# Mutating a minibinder against UPF0336 protein SacxiDRAFT_1657

The target is UPF0336 protein SacxiDRAFT_1657, from Actinomycetes.

Target sequence: MVVDGLRPHCPRPTAASAAPEAGSLPFVPLDPSFAGRTYPPTTTYEVSRAKIAEFAEAIGDDNPLYRDPDAARSAGYPDVIAPPTFLTIINLASINAIVADPELGLDYSRMVHGDQRFTHHRPVHAGDVLRLTTHIDDVFARAGNDFLNVRADVETTAGEAVCTTHAQLVVRGE

Starting binder sequence: MTEKERILFELRITRWILQAMLTGRLEYDGSVKNKTHKPNPEKVKELKGIVEVLIKELEKEIKEDQ

This is the structural model for those sequences.
Amino acid sequence: MVVDGLRPHCPRPTAASAAPEAGSLPFVPLDPSFAGRTYPPTTTYEVSRAKIAEFAEAIGDDNPLYRDPDAARSAGYPDVIAPPTFLTIINLASINAIVADPELGLDYSRMVHGDQRFTHHRPVHAGDVLRLTTHIDDVFARAGNDFLNVRADVETTAGEAVCTTHAQLVVRGE
Amino acid sequence: MTEKERILFELRITRWILQAMLTGRLEYDGSVKNKTHKPNPEKVKELKGIVEVLIKELEKEIKEDQ
């Protein structure tokens, strides 16, 4: 269960607190100028062999590159590598930064995760010390919903780019 | 945001990721899903089922707290 990294902060929009007999209040889109906003880098996360093996076991992926350091080194990696979905465990911090932003004022109860992509520039391996920097790349409205395209740049503490994550968050107007 | 609401939010994201593993929607280096990422569908479905139960239980608890 992933419980860490989400800050308990979700202001409700005025429409959620308004008198319901007025019908739904007109949809007011998020200000598109939130596009380009960047959040401070996260604290660091040290990638361990143990967590990689735990993740691989949970999803039933038997690839020896996730479990056997000798196999990984023979394949040219410094240590066991992580499955490509592994960064899910730290990408929640990126999404939580968006949810916690009081200027956005997002109602998390109306928010759904609409898409997710991990573009690895190289595999994550045990021994990596990573941090994420979150960006809002785009904000737009469609059919009464707000869409946020959120990017996290995942890099080592030495500044080496490891992964770029992309998530689309959808905030329903109703 | 209460602790239960935060956990519910995280569970819903987790459910989405598990579903994406089953459908092959996730991308890694343009070709990763073809070669190196082979989650076991039965294990992933089992995990997703557990997450679905937790979501339903927590939605009920949050509603009762209101």

All structures and outcomes here come from computation rather than laboratory measurement.

## K38F/K43H

The binder's loop residue K38 hydrogen-bonds through its backbone to target D61, and K43 in helix 2 rests against target G60. Does K38F/K43H make the binder stick better?

Prediction: No, it makes modelled binding far worse. No reliable pose emerges, and either lysine replacement could be responsible.

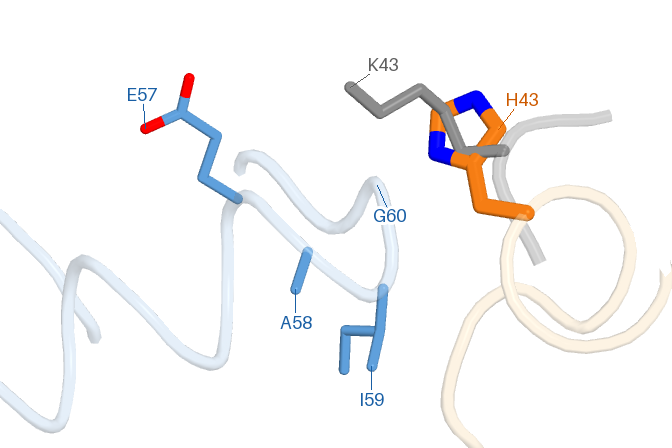
K43H near target E57, A58, I59 and G60, with the old side chain gray, the new one orange and target residues blue. These views use one predicted model apiece and draw its polar contacts as dashes; the discussion ignores those that don't recur across predictions.

## E10R/N40I

Binder E10 in helix 1 touches target V3, L6 and L92. The binder's loop residue N40 shares a backbone hydrogen bond with target I59 and touches G60. Does binding get worse or better with E10R/N40I?

Prediction: Far worse, most likely. The binder cannot be placed with confidence, leaving no contacts to explain why.

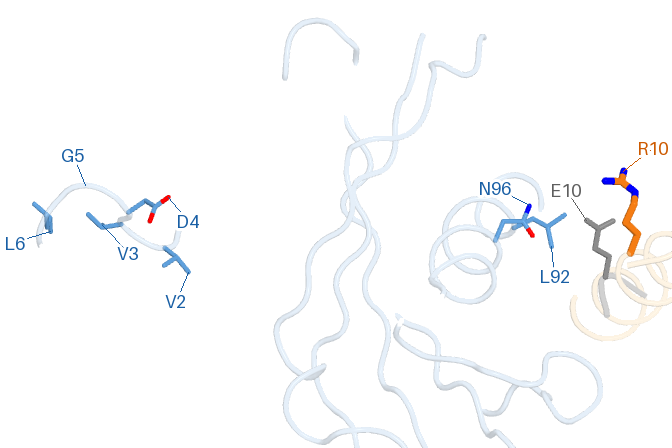
E10R near target V3, L6, L92 and N96.

## L11P/L26H

Binder L11 in helix 1 has no consistent target contact, while loop residue L26 sits against target T85, Q116 and F118. Is binding gained or reduced with L11P/L26H?

Prediction: Greatly reduced, with no dependable pose computed. Proline may disrupt the helix, or polar histidine may suit the site less than leucine.

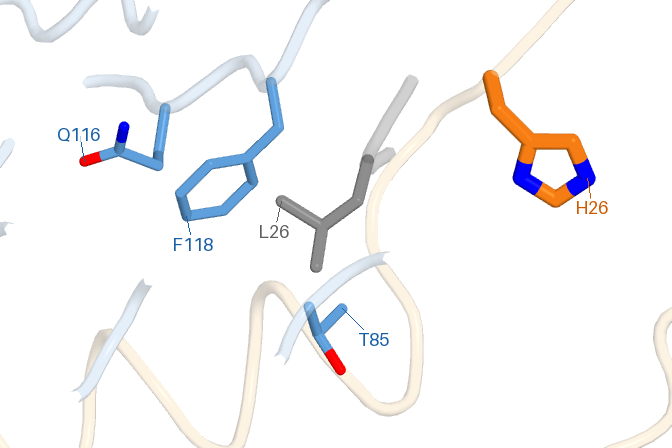
L26H, laid onto the earlier design's pose, near target T85, Q116 and F118.

## K43E

Here binder K43, which touches target G60, changes alone. Does K43E compromise binding?

Prediction: Yes, predicted binding is severely compromised, and the pose is uncertain. Target E57 lies nearby, so reversing the charge plausibly turns attraction into repulsion.

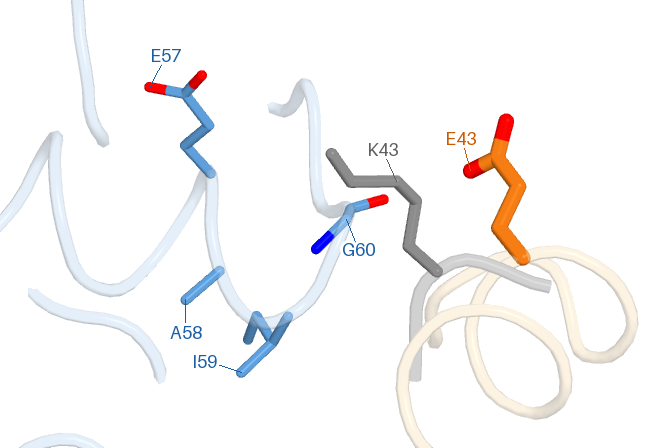
K43E near target E57, A58, I59 and G60.

## R6W/W16P

In binder helix 1, R6 grazes target R7 and P8. Binder W16 covers target H113 through Q116 and hydrogen-bonds to the H113 backbone. Is R6W/W16P going to bind worse?

Prediction: Yes, worse binding is expected. Binder W6 reaches target R12, P13 and L92, but P16 touches only target H113 and lacks the hydrogen bond. Lost packing and proline's strain on the helix may outweigh anything W6 adds.

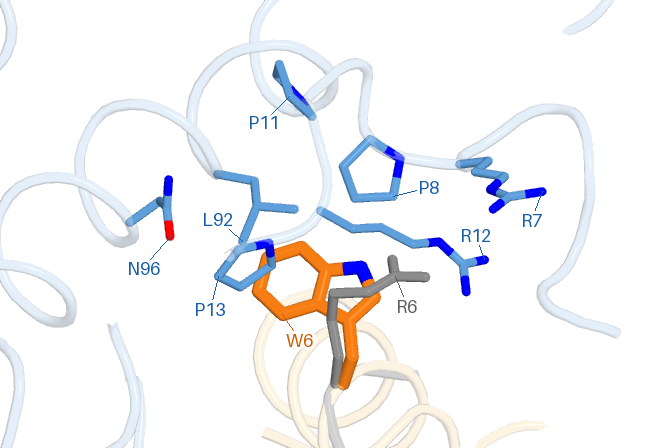
R6W near target R7, P8, R12, P13 and L92.

## E10R/H37R

Binder E10 contacts target V3, L6 and L92, while loop residue H37 hydrogen-bonds to target D61 and leans on P84. Does E10R/H37R help the binder stick?

Prediction: No, computed binding is much worse, without a reliable pose. Both variants containing E10R fare badly, which casts suspicion on it, but neither isolates it.

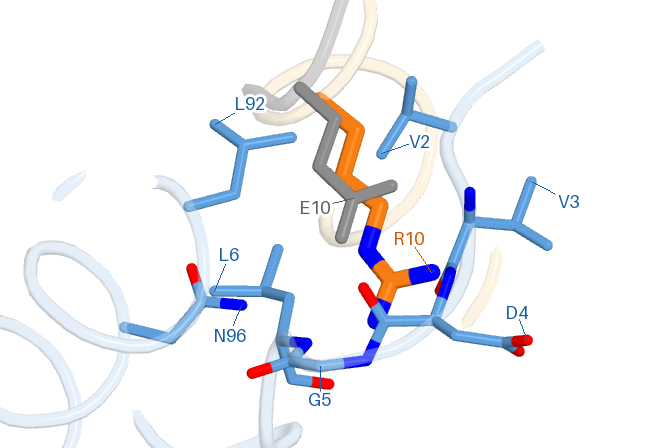
E10R, laid onto the earlier design's pose, near target V3, L6 and L92.

## E10Q

Binder E10, beside target V3, L6 and L92, now becomes a neutral residue of similar size. Is binding worse or better with E10Q?

Prediction: Most likely neither. Binder Q10 touches only target L92, which binder I13 no longer contacts. The negative charge appears dispensable.

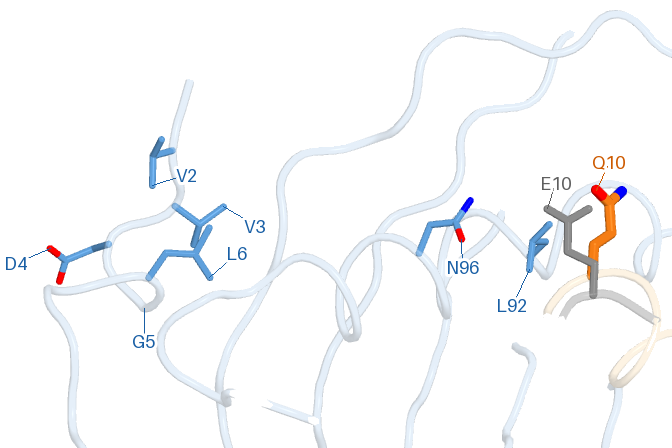
E10Q near target V3, L6, L92 and N96.

## Y28Q/K43M

Binder Y28 in strand 1 lies against target P84, and binder K43 against target G60. Does Y28Q/K43M bring a gain or a reduction in binding?

Prediction: A large predicted reduction, with no trustworthy pose. Losing the aromatic ring, the positive charge or both could account for it.

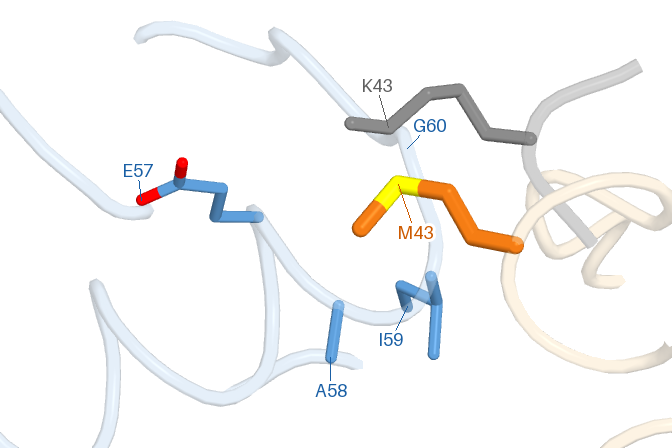
K43M near target E57, A58, I59 and G60.

## V32W/K38R

The binder's loop residue V32 touches target P84, and the binder's K38 backbone bonds to target D61. Is binding compromised by V32W/K38R?

Prediction: No, modelled binding is intact, at about the same level. Binder W32 adds contacts with target I81, H120 and P123 to no evident benefit, and R38 keeps the backbone bond. The starting sequence remains the best design so far.

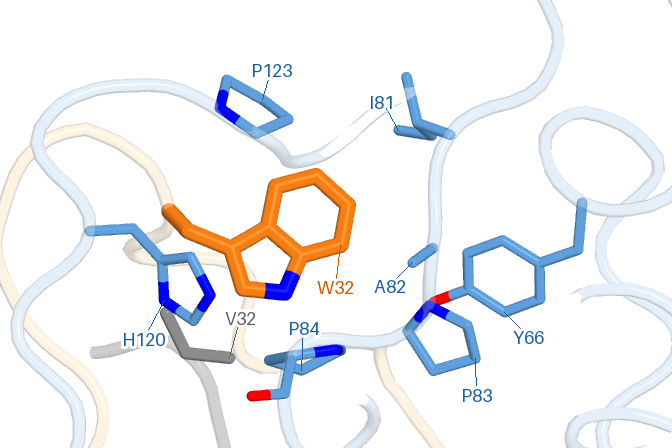
V32W near target I81, P84, H120 and P123, with the old binder laid onto the new pose.

## F9Y/E27K

Binder F9 in helix 1 nestles against target I95, V99 and M111. Binder E27 in strand 1 forms a salt bridge with target R117 and a backbone hydrogen bond with F118. Will F9Y/E27K bind worse?

Prediction: No, it is expected to bind better, and both mutations are carried forward. Binder Y9 adds a hydrogen bond to target N96 and contact with Y108. Binder K27 forms a salt bridge with target D115 and pairs with the Q116 and F118 backbones, though it sits near positively charged R117. Either mutation could supply the gain.

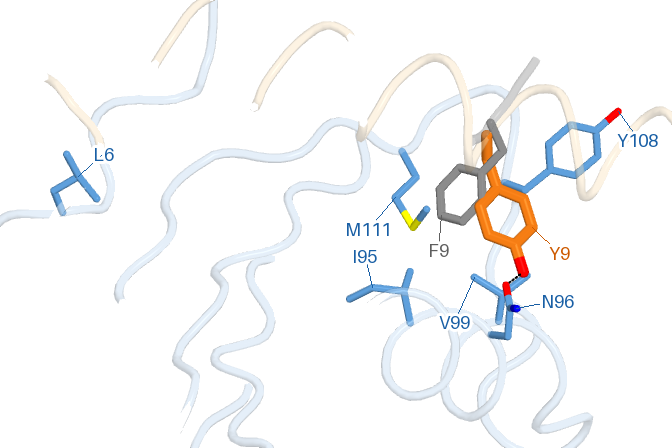
F9Y near target I95, N96, V99, Y108 and M111.

## K43R

In the best design so far, binder K43 forms a salt bridge with target E57 and touches G60. Does K43R make the binder stick better?

Prediction: No, predicted binding stays roughly where it was, and lysine is kept. Binder R43 touches target I59 and G60 without the salt bridge. Given the histidine, glutamate and methionine variants, positive charge seems to matter more than that particular bond.

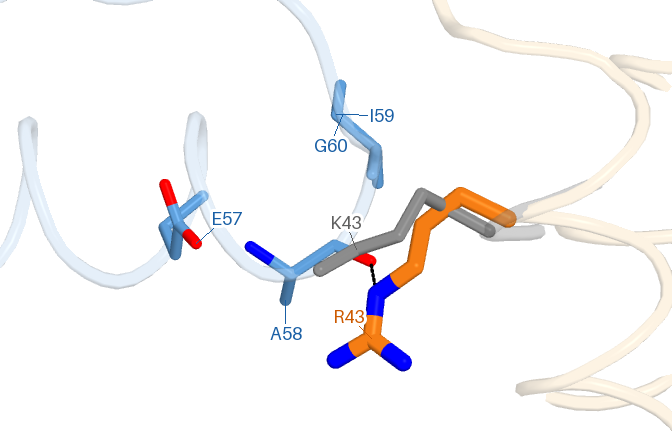
K43R near target E57, I59 and G60.

## I17Y

Binder I17 in helix 1 contacts target T88 and Q116. Does binding get worse or better with I17Y?

Prediction: Better, most likely, and I17Y is kept. Binder Y17 retains both contacts, reaches target H113 and hydrogen-bonds to N91 and Q116. Tyrosine probably suits this polar site because its ring packs while its hydroxyl makes bonds that isoleucine cannot. Binder L26 also gains contact with target T85, T88 and F118, though binder Y9 and M21 lose some packing.

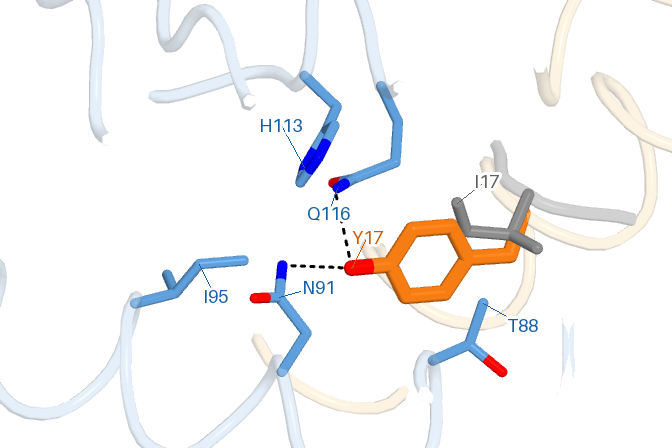
I17Y near target T88, N91, H113 and Q116.

## W16F/D29E

Binder W16 hydrogen-bonds to the target's H113 backbone and touches H113, D115 and Q116. Binder D29 in strand 1 bonds to target R117 and T119 and to the F118 and H120 backbones. Is binding gained or reduced with W16F/D29E?

Prediction: Reduced, as modelled. Binder E29 preserves those interactions, while F16 still packs but lacks tryptophan's ring NH. The missing hydrogen bond is a plausible cause, consistent with the W16P variant, although neither isolates position 16.

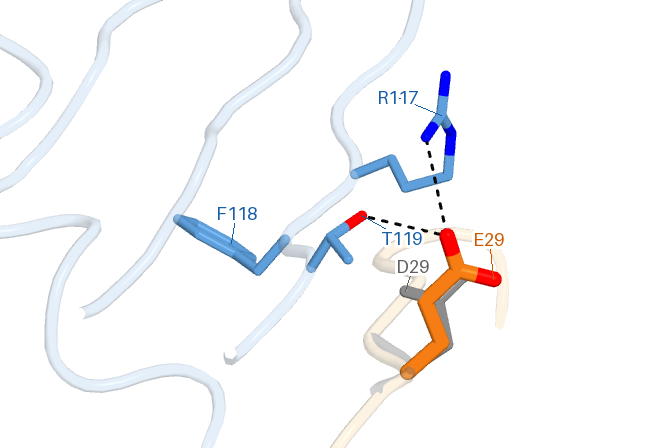
D29E near target R117, F118 and T119.

## Y9L/K35I

Binder Y9 hydrogen-bonds to target N96 and touches V99 and Y108. The binder's loop residue K35 has no lasting target contact. Does Y9L/K35I compromise binding?

Prediction: It doesn't; it strengthens predicted binding, and both mutations are carried forward. Binder L9 touches target V99 and M111 without the hydrogen bond, and I35 settles against target Y66, I81 and P123. Binder S31 also gains hydrogen bonds to the target's H120 and R122 backbones. The new hydrophobic contacts may explain the gain, but the mutations' effects cannot be separated.

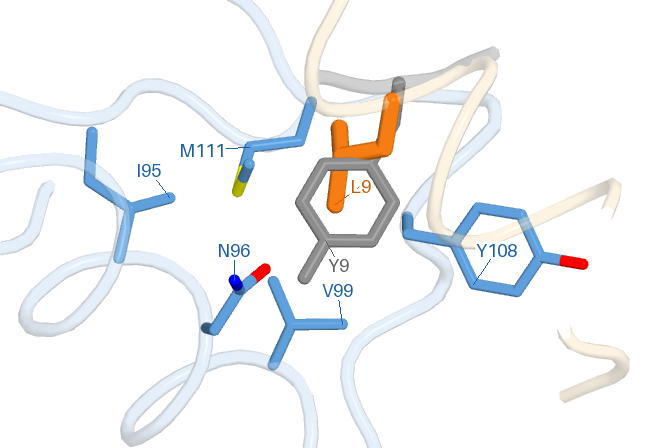
Y9L near target N96, V99, Y108 and M111.

## S31W/N40I

The binder's loop residue S31 hydrogen-bonds to the target backbone at H120 and R122. Binder N40 pairs with the target's I59 backbone and touches G60. Is S31W/N40I going to bind worse?

Prediction: Yes, computed binding is worse. Binder I40 keeps the same contacts. Binder W31 retains backbone pairing with target H120 and adds a bond to H121, but serine's side-chain bonds disappear. That loss may be responsible, though N40I could also disturb its loop.

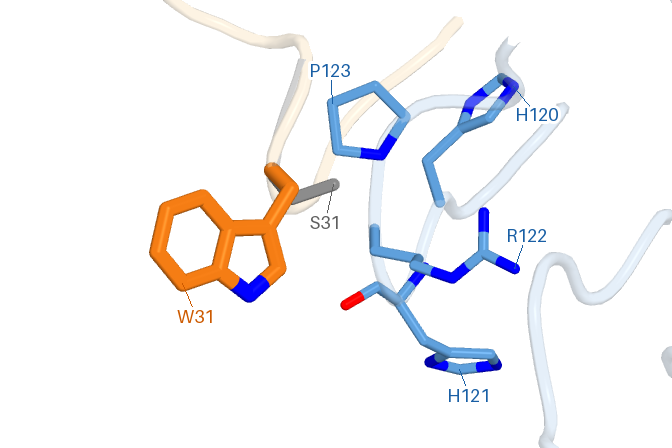
S31W near target H120, H121, R122 and P123.

## Y28R

Binder Y28 now lies against target P84, T85 and F118. Does Y28R make the binder hold on better?

Prediction: No, it makes predicted binding worse. Binder R28 touches only target P84. A flexible, charged side chain probably covers this largely nonpolar patch less well than a ring.

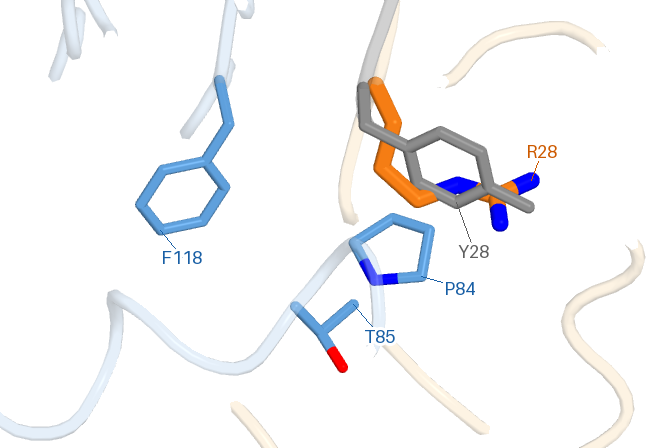
Y28R near target P84, T85 and F118.

## L9M/I35V

Binder L9 contacts target V99 and M111, and binder I35 contacts target Y66, I81 and P123. Does L9M/I35V make binding worse or better?

Prediction: Most likely neither, and the mutations are not kept. Binder M9 adds contact with target N96, while V35 trades target P123 for P84. Both sites seem to tolerate similar hydrophobic residues.

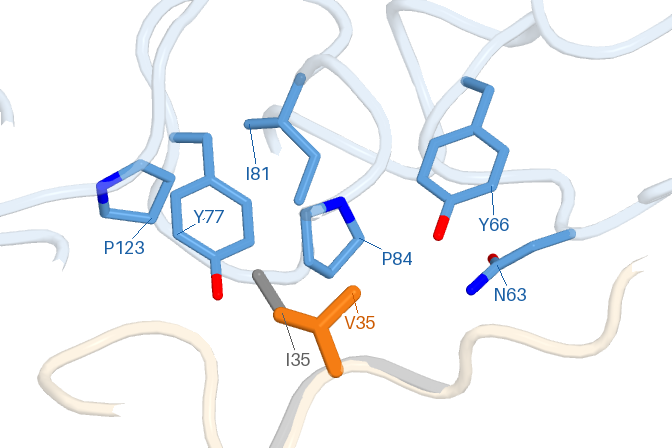
I35V near target Y66, I81, P84 and P123.

## What this target wants from a binder

The best design overall carries F9L/I17Y/E27K/K35I and is predicted to bind far better than the start, with a confidently modelled interface.

Final sequence: MTEKERILLELRITRWYLQAMLTGRLKYDGSVKNITHKPNPEKVKELKGIVEVLIKELEKEIKEDQ

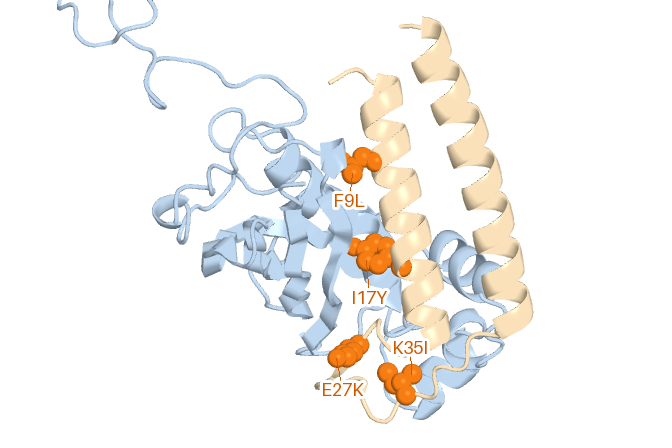
The final complex, with the target pale blue, the binder pale orange and side chains that differ from the start as orange spheres.

Along binder helix 1, the predictions favor a hydrophobic residue at 9 against target V99 and M111, and rings that can hydrogen-bond at 16 and 17. Binder W16 reaches the target's H113 backbone, while Y17 reaches target N91 and Q116. Only I17Y shows a gain as a single mutation.

Binder residues 27 to 31 pair with the target backbone at Q116, F118 and H120. Here the predictions favor an aromatic residue at 28 and, less certainly, serine at 31. Further along, they favor a branched hydrophobic residue at 35 against target Y66 and I81, and a positive charge at 43 near target E57.

They argue most directly against glutamate at binder position 43 and arginine at 28. Paired mutations also suggest avoiding proline in helix 1, arginine at 10, phenylalanine at 16 and isoleucine at 40.